Q: How does a small protein grip a site that mixes greasy helical surface with charged and polar patches? The target is a protein annotated as a twin-arginine translocation pathway signal, and the binder is an 88-residue minibinder.

Target: MTDRLTRRGALAAAVTLTLLPLTLRAQPAPLPDKPFAEHRVVLQLSDDDSKKQSLVLSVANNLIKAYDPDRIAIEVVAFGPGIDLLRTENASRTRVESLIAQGVRFDVCVNTLDTIERETGKRPAIIPSATPVQVGVGQILSLTENGYTLVRP

Starting binder: MVEQLTQSTIRMIEIFDNDPNDPNQEEIRQQLIANVRRTIRYIEEEIRRLRREIRRSSGRRRRQLRRDIRILEILIILLRLLLIDIQQ

Folding the sequences together gives this model.
């Protein structure tokens, strides 16, 4: 365990250092997020059922496996009870973080957070890697108007 | 894309190593393996592209392309070692 973590840490550090000259070079103007995406999917998450949470995550993972990562844009929009997946204490947090690291975007509805705070006196703690969107359903509308296919797992 | 995928690999390693007893650990491991394999494939294609470009280049541009290829070749070796370590 310890020897493997030390070796993997050293390899990861070496990868980072090797990559540095490529990232420090002058770059052209930034391109839009996934400009060559041939597929655009928005996944709706509006309940806190653990089987639904697992299904949403499995669907996102299957889409990554089925398509080249730069050819598919995957966005999960969580609102209402659906924000439960993005709480810092959620048992699936590492699954969410792994998908975000692979380019899946997870949106959290700010209006939902505000409502919960108003009703309970306490604002839900949300993972920092989630993207706040003011109106969850509004984000879905915007995405579908921009060519995203809505899937409700 | 090589840069993005490699950075994703580093972040996924951090997630994987942060809590070895996470109940999701095997799923995270399989996702990491898939991502590393994908990254290697993209680097191999990028090296082929740069080798074609070298044939049409000279001077400072050719030297820069050669440096880029050396960096990518080192990166592949490191990623392959990383893949072996992850699969154990």

A: It has to cover the leucines, valines and alanines while offering partners to the polar groups. Here the binder's first and third helices lie against the target's N-terminal helix, while its first helix, the following loop and its second helix meet a more polar face. All structures and binding outcomes here are computed, not measured. Target residues are always identified as such, and all others are the binder's.

Q: The starting binder is the first baseline. L81 rests on target L11. Is L81→I predicted to undermine what the baseline does well?

A: No, it keeps pace, and the baseline stays. Isoleucine still meets target L11, so either hydrophobic shape seems to serve.

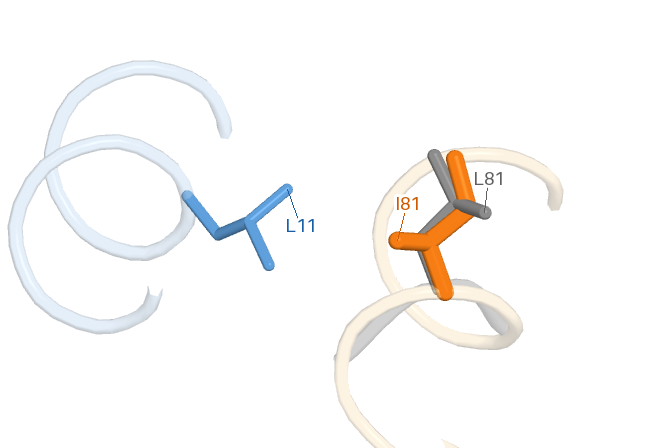
L81→I beside target L11, with the old side chain gray, the new one orange and target residues blue. Here and below, any dashes link polar atoms that lie close in one sampled model; a bond that most other predictions lack is treated as absent in the text.

Q: Q7 only grazes target L19 and T23. Would I regret ordering Q7→M?

A: Probably; predicted binding gets much worse, with no reliable placement on the target. The slight contacts of Q7 don't explain so large a drop.

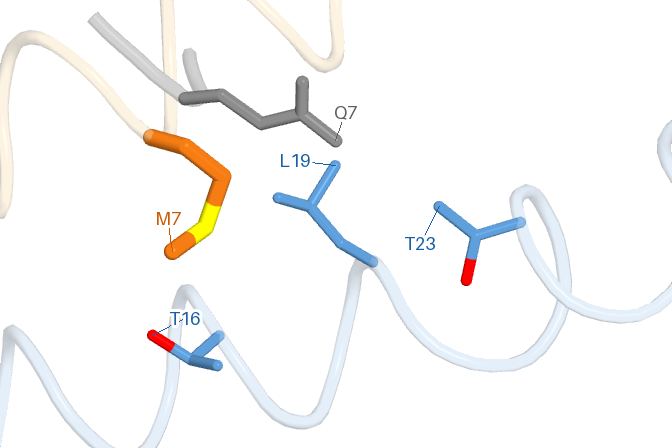
Q7→M with target T16, L19 and T23.

Q: T6 lies against target L19. What is the expected outcome of T6→S?

A: Likely comparable to the baseline, which is kept. Serine still reaches target L19, suggesting that threonine's methyl group is dispensable, although E3 loses that leucine and I28 loses target T94.

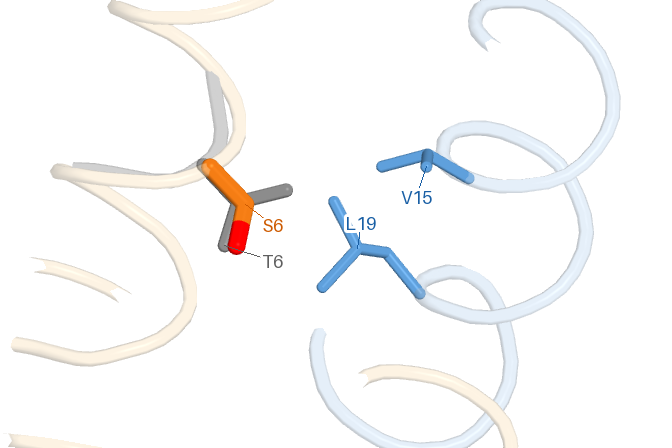
T6→S with target V15 and L19.

Q: D17 touches target L5 and pairs with target R8, and Y42 hydrogen-bonds to target D68 and D70. L75 covers target V15 and T18, and I86 brushes target R8. Does D17→L/Y42→L/L75→M/I86→K undermine the modelled binding?

A: Yes, severely, and no dependable complex emerges. Leucines cannot supply the salt bridge or hydrogen bonds, and lysine brings positive charge near an arginine. Any of these could contribute, but none is isolated.

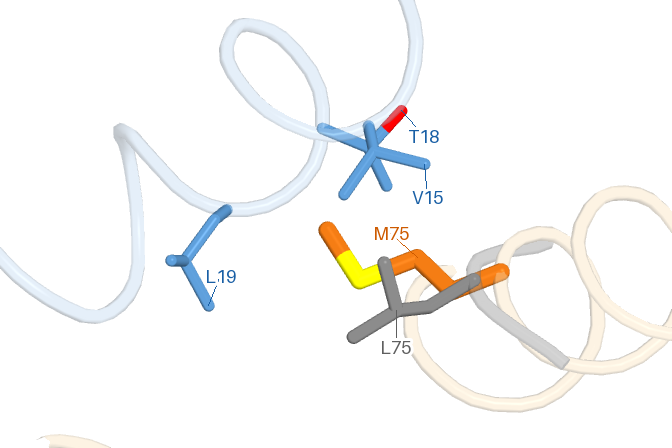
L75→M, laid onto the baseline's pose, with target V15, T18 and L19.

Q: Given that I86 hardly reaches target R8, is I86→Y an order I'd regret?

A: Probably; computed binding falls sharply, and the binder's position becomes uncertain. The ring may be too bulky here, but the contacts offer no clear cause.

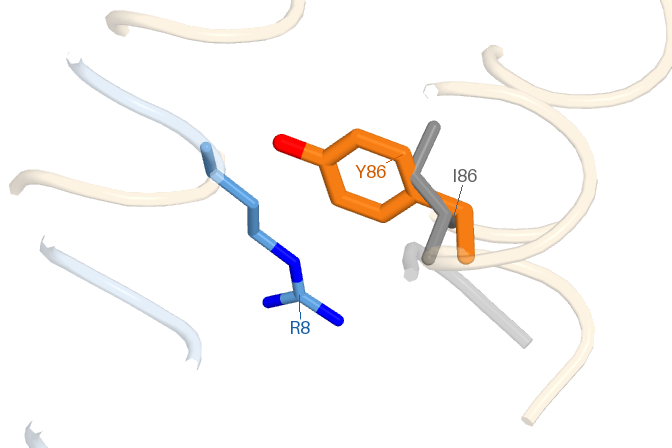
I86→Y beside target R8.

Q: Q31 leans on target N61 and hydrogen-bonds to target S98 and Q102. What should I expect from Q31→I?

A: Likely far weaker binding than the baseline's, without a trustworthy pose. A branched, greasy side chain probably fits badly among these amide and hydroxyl groups, crowding them while offering no polar partner.

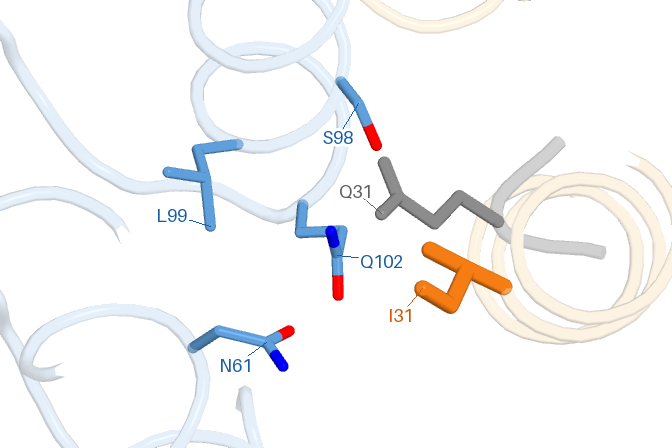
Q31→I among target N61, S98, L99 and Q102.

Q: E3 lies on target L19 and T23, and I13 on target R8, while L5 and N35 have no steady partners. Does E3→I/L5→K/I13→L/N35→Y undermine the predicted grip?

A: No, it builds on it, and this design becomes the baseline. I3 sits on target L22 and T23, K5 forms a salt bridge with target D70, L13 stays on target R8, and Y35 lies against target Q102. Q64 also reaches target R25, while I28 loses target R95 and L75 loses target T18. Hydrophobic cover and a new charge pair plausibly help, but no single mutation can take the credit.

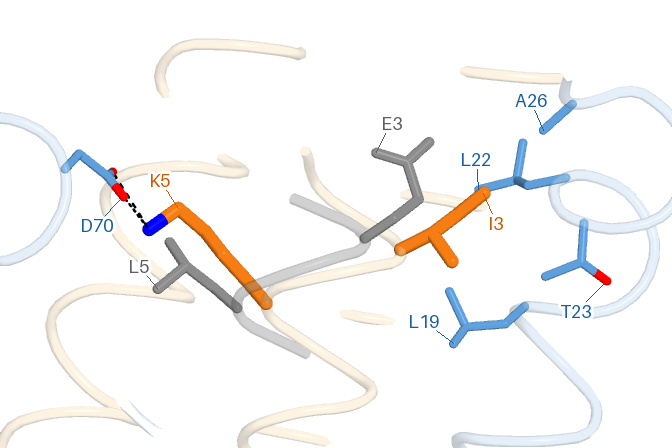
E3→I/L5→K with target L19, L22, T23, A26 and D70.

Q: I15 touches target T94 and E97, L78 covers target A14 and V15, and L81 and L82 share target L11. Would I regret I15→F/L78→G/L81→S/L82→Y?

A: Probably; predicted binding is far worse, and no convincing arrangement appears. Glycine and serine strip hydrophobic surface from the third helix, glycine may loosen it, and the rings may crowd their neighbours. These effects can't be separated.

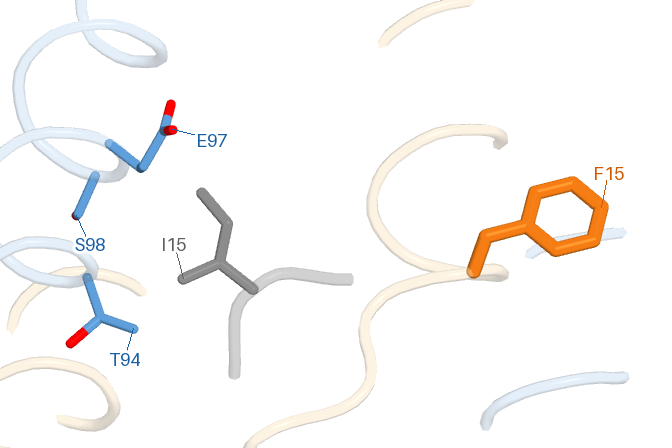
I15→F, laid onto the baseline's pose, with target T94, E97 and S98.

Q: D17 pairs with target R8, and Q31 meets target N61, S98 and Q102. Q64 touches target R25, and L78 covers target A14 and V15. What is the forecast for D17→E/Q31→I/Q64→R/L78→I?

A: Likely heavily impaired, with no reliable binding geometry. Q31→I was damaging alone in the earlier baseline and may be enough here. An arginine facing target R25 could add repulsion.

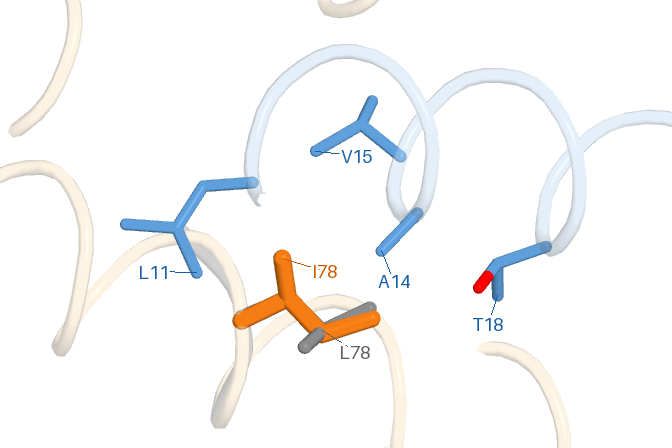
L78→I with target L11, A14, V15 and T18.

Q: T6 still rests on target L19. Does T6→S undermine the present baseline's expected binding?

A: No, it keeps pace, though it isn't adopted. Serine keeps the contact, so a small side chain appears sufficient in both backgrounds.

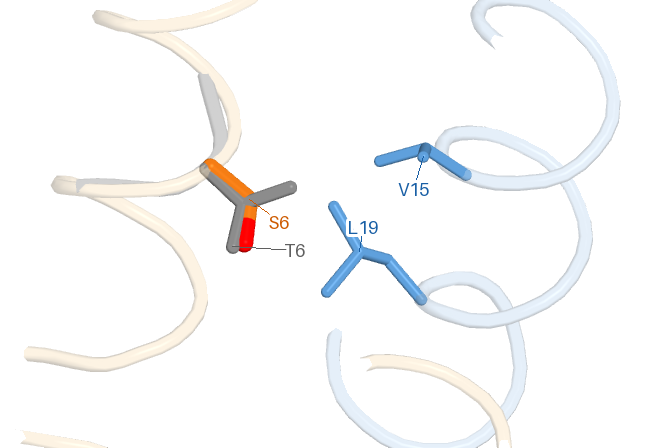
T6→S in the updated baseline, with target V15 and L19.

Q: M1 just skims target D70. Is M1→Q a purchase I'd regret?

A: Not really; predicted binding is about unchanged, and the baseline stands. Glutamine skims the same aspartate, and D17 picks up target L5. The chain's tip probably contributes little either way.

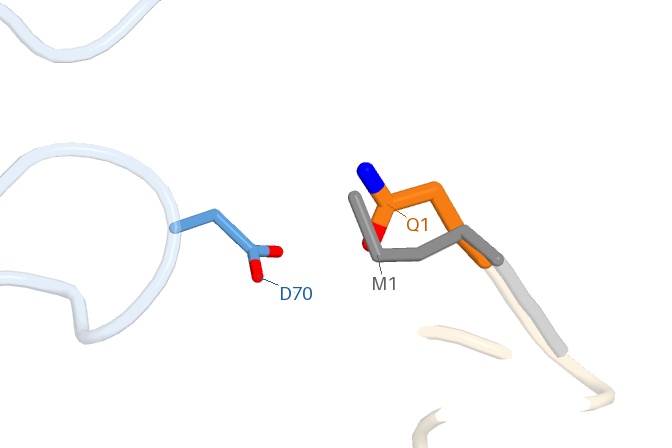
M1→Q near target D70.

Q: Y35 lies against target Q102. Give me the expected result of Y35→E.

A: Likely much poorer than the baseline, with no settled pose. The starting binder managed with asparagine here, so losing the ring is probably not the whole story. Negative charge may be unwelcome this near the target's acidic D68 and D70.

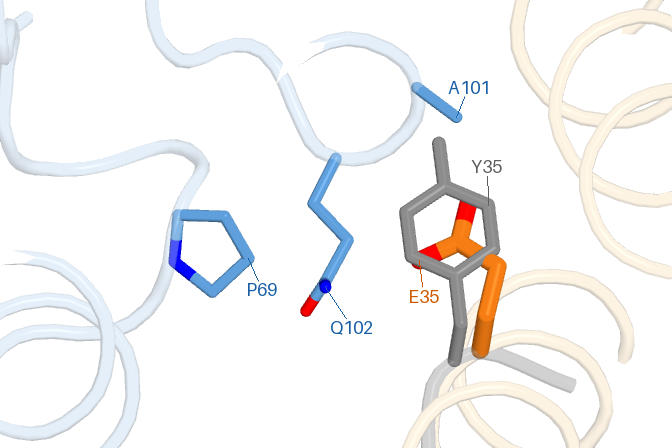
Y35→E with target P69, A101 and Q102.

Q: N24, in the loop, hydrogen-bonds to target T94 and the backbone of target A91, and leans on target R95. Does N24→G undermine the computed binding?

A: Yes, badly. Glycine makes no lasting contact, and I15 also loses target T94. Removing the side chain probably costs both local packing and the loop's preferred shape, since glycine is so flexible.

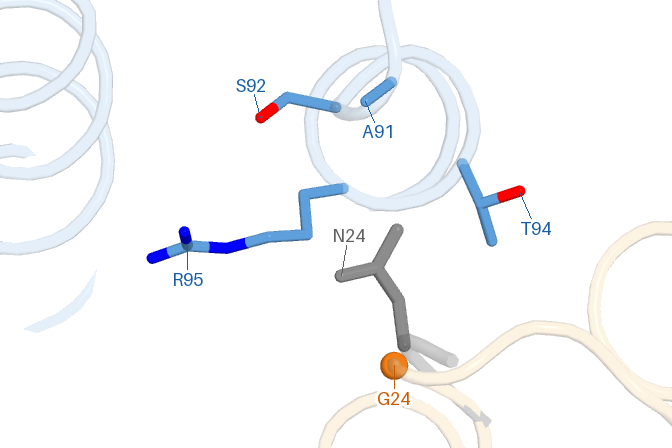
N24→G with target A91, S92, T94 and R95.

Q: L79 has only a glancing contact with target V15. Would I be sorry to order L79→I?

A: Not really; modelled binding holds level, so the baseline remains. Isoleucine is just as peripheral, and L75 regains target T18. This marginal position seems to accept either isomer.

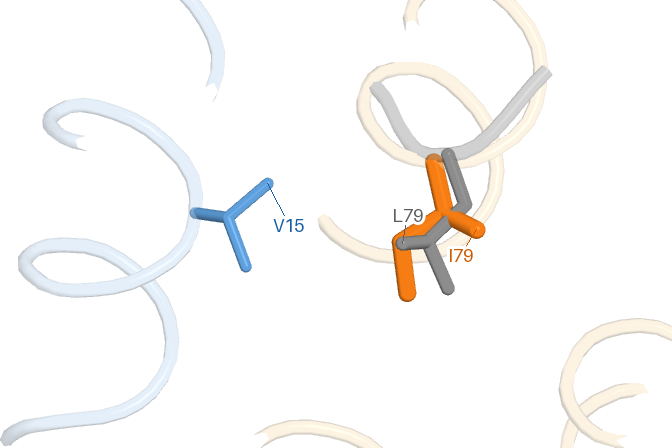
L79→I near target V15.

Q: S8 hydrogen-bonds to the backbone of target A101, and L13 rests on target R8. I28 grazes target T94, R95 and S98, and L75 covers target V15. What is expected of S8→K/L13→F/I28→V/L75→P?

A: Likely impaired relative to the baseline, despite some new contacts. K8 pairs with target D70 and touches target Q102, F13 stays on target R8, V28 meets target T94 and S98, and Y35 reaches target P69. However, P75 merely brushes target T18, the salt bridge from D17 to target R8 disappears, I15 loses target T94, and Q31 stops packing against target N61. Proline may distort the third helix, though the blame can't be assigned.

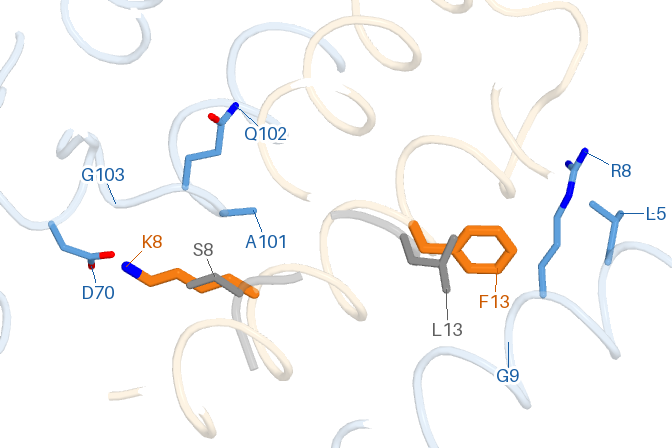
S8→K/L13→F with target L5, R8, D70, A101 and Q102.

Q: Q31 touches target N61 and hydrogen-bonds to target S98 and Q102. Does Q31→D undermine that predicted hold?

A: Yes, it weakens it. Aspartate hydrogen-bonds to target N61 but loses the other partners. It probably places a charge in the interface without the reach to satisfy it fully.

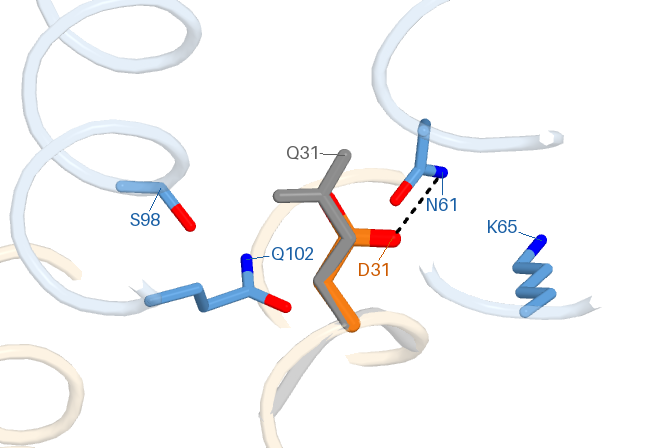
Q31→D with target N61, K65, S98 and Q102.

Q: I3 sits on target L22 and T23, and Q31 meets target N61, S98 and Q102. D68 pairs with target R25, and L78 covers target A14 and V15. Would I regret I3→E/Q31→A/D68→E/L78→I?

A: Not really; predicted binding is about the same, and the baseline is retained. E3 and A31 make only faint contacts, E68 keeps the salt bridge, and I78 sits on target L11 and A14. T6 gains target V15 and D17 gains target L5, while I10 loses target A12.

The hydrogen bonds of Q31 therefore seem dispensable in this combination. Small, neutral alanine may avoid the penalties of isoleucine and aspartate, although the other mutations could be compensating.

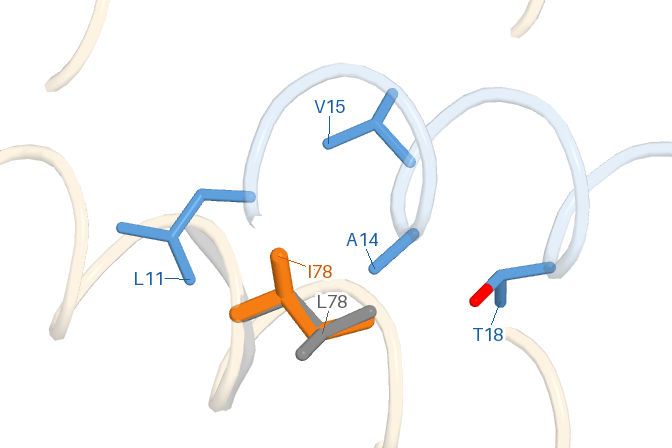
L78→I with target L11, A14, V15 and T18.

Q: D19, in the loop, has no steady partner on the target. What is the expected outcome of D19→N?

A: Likely improved, and it becomes the baseline. N19 settles against target T94 and L82 reaches target R8, while N24 gives up its hydrogen bond to target T94. Removing the charge may let the loop approach a surface that carries target E97.

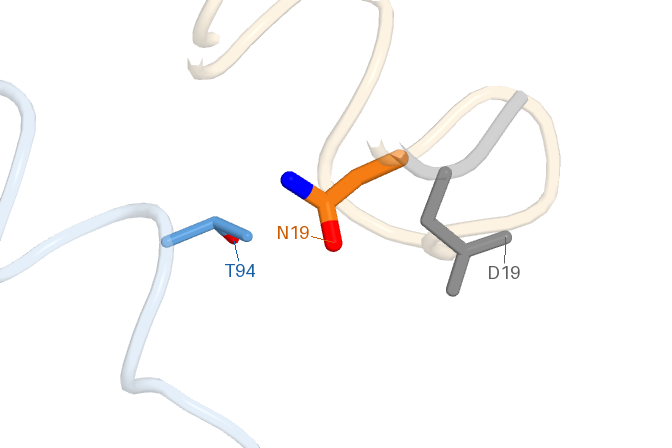
D19→N beside target T94.

Q: Which design is best overall?

A: This one, carrying E3→I/L5→K/I13→L/D19→N/N35→Y. It is predicted to bind far better than the starting binder, with a confidently modelled interface.

Final binder: MVIQKTQSTIRMLEIFDNNPNDPNQEEIRQQLIAYVRRTIRYIEEEIRRLRREIRRSSGRRRRQLRRDIRILEILIILLRLLLIDIQQ

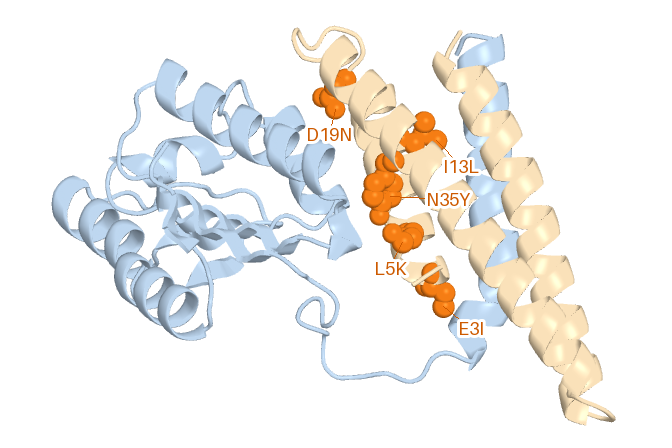
The whole final complex, with the target pale blue, the binder pale orange and side chains that differ from the start as orange spheres.

Q: What does this target want from a binder?

A: The predictions favor aliphatic side chains along the target's N-terminal helix, supplied by I3, I10, I71, I74, L75, L78, L81 and L82. Charge pairs flank that strip: D17 with target R8, D85 with target R7 and R8, and D68 with target R25. On the other face, K5 pairs with target D70, R11 with target E97, and E27 with target R95. Many of these roles rest on modelled contacts rather than isolated mutations.

Near target T94 and R95, the predictions favor neutral asparagines at 19 and 24. Position 31 suits glutamine, with alanine tolerated in one combination, and tyrosine at 35 covers target Q102. Conservative swaps at 6, 79 and 81, and glutamine at 1, make little difference.

They disfavor isoleucine or aspartate at 31, glutamate at 35, glycine at 24, methionine at 7 and tyrosine at 86, so even a lightly touching position can be sensitive. Glycine or proline within the third helix also looks risky, though each appears only alongside other mutations.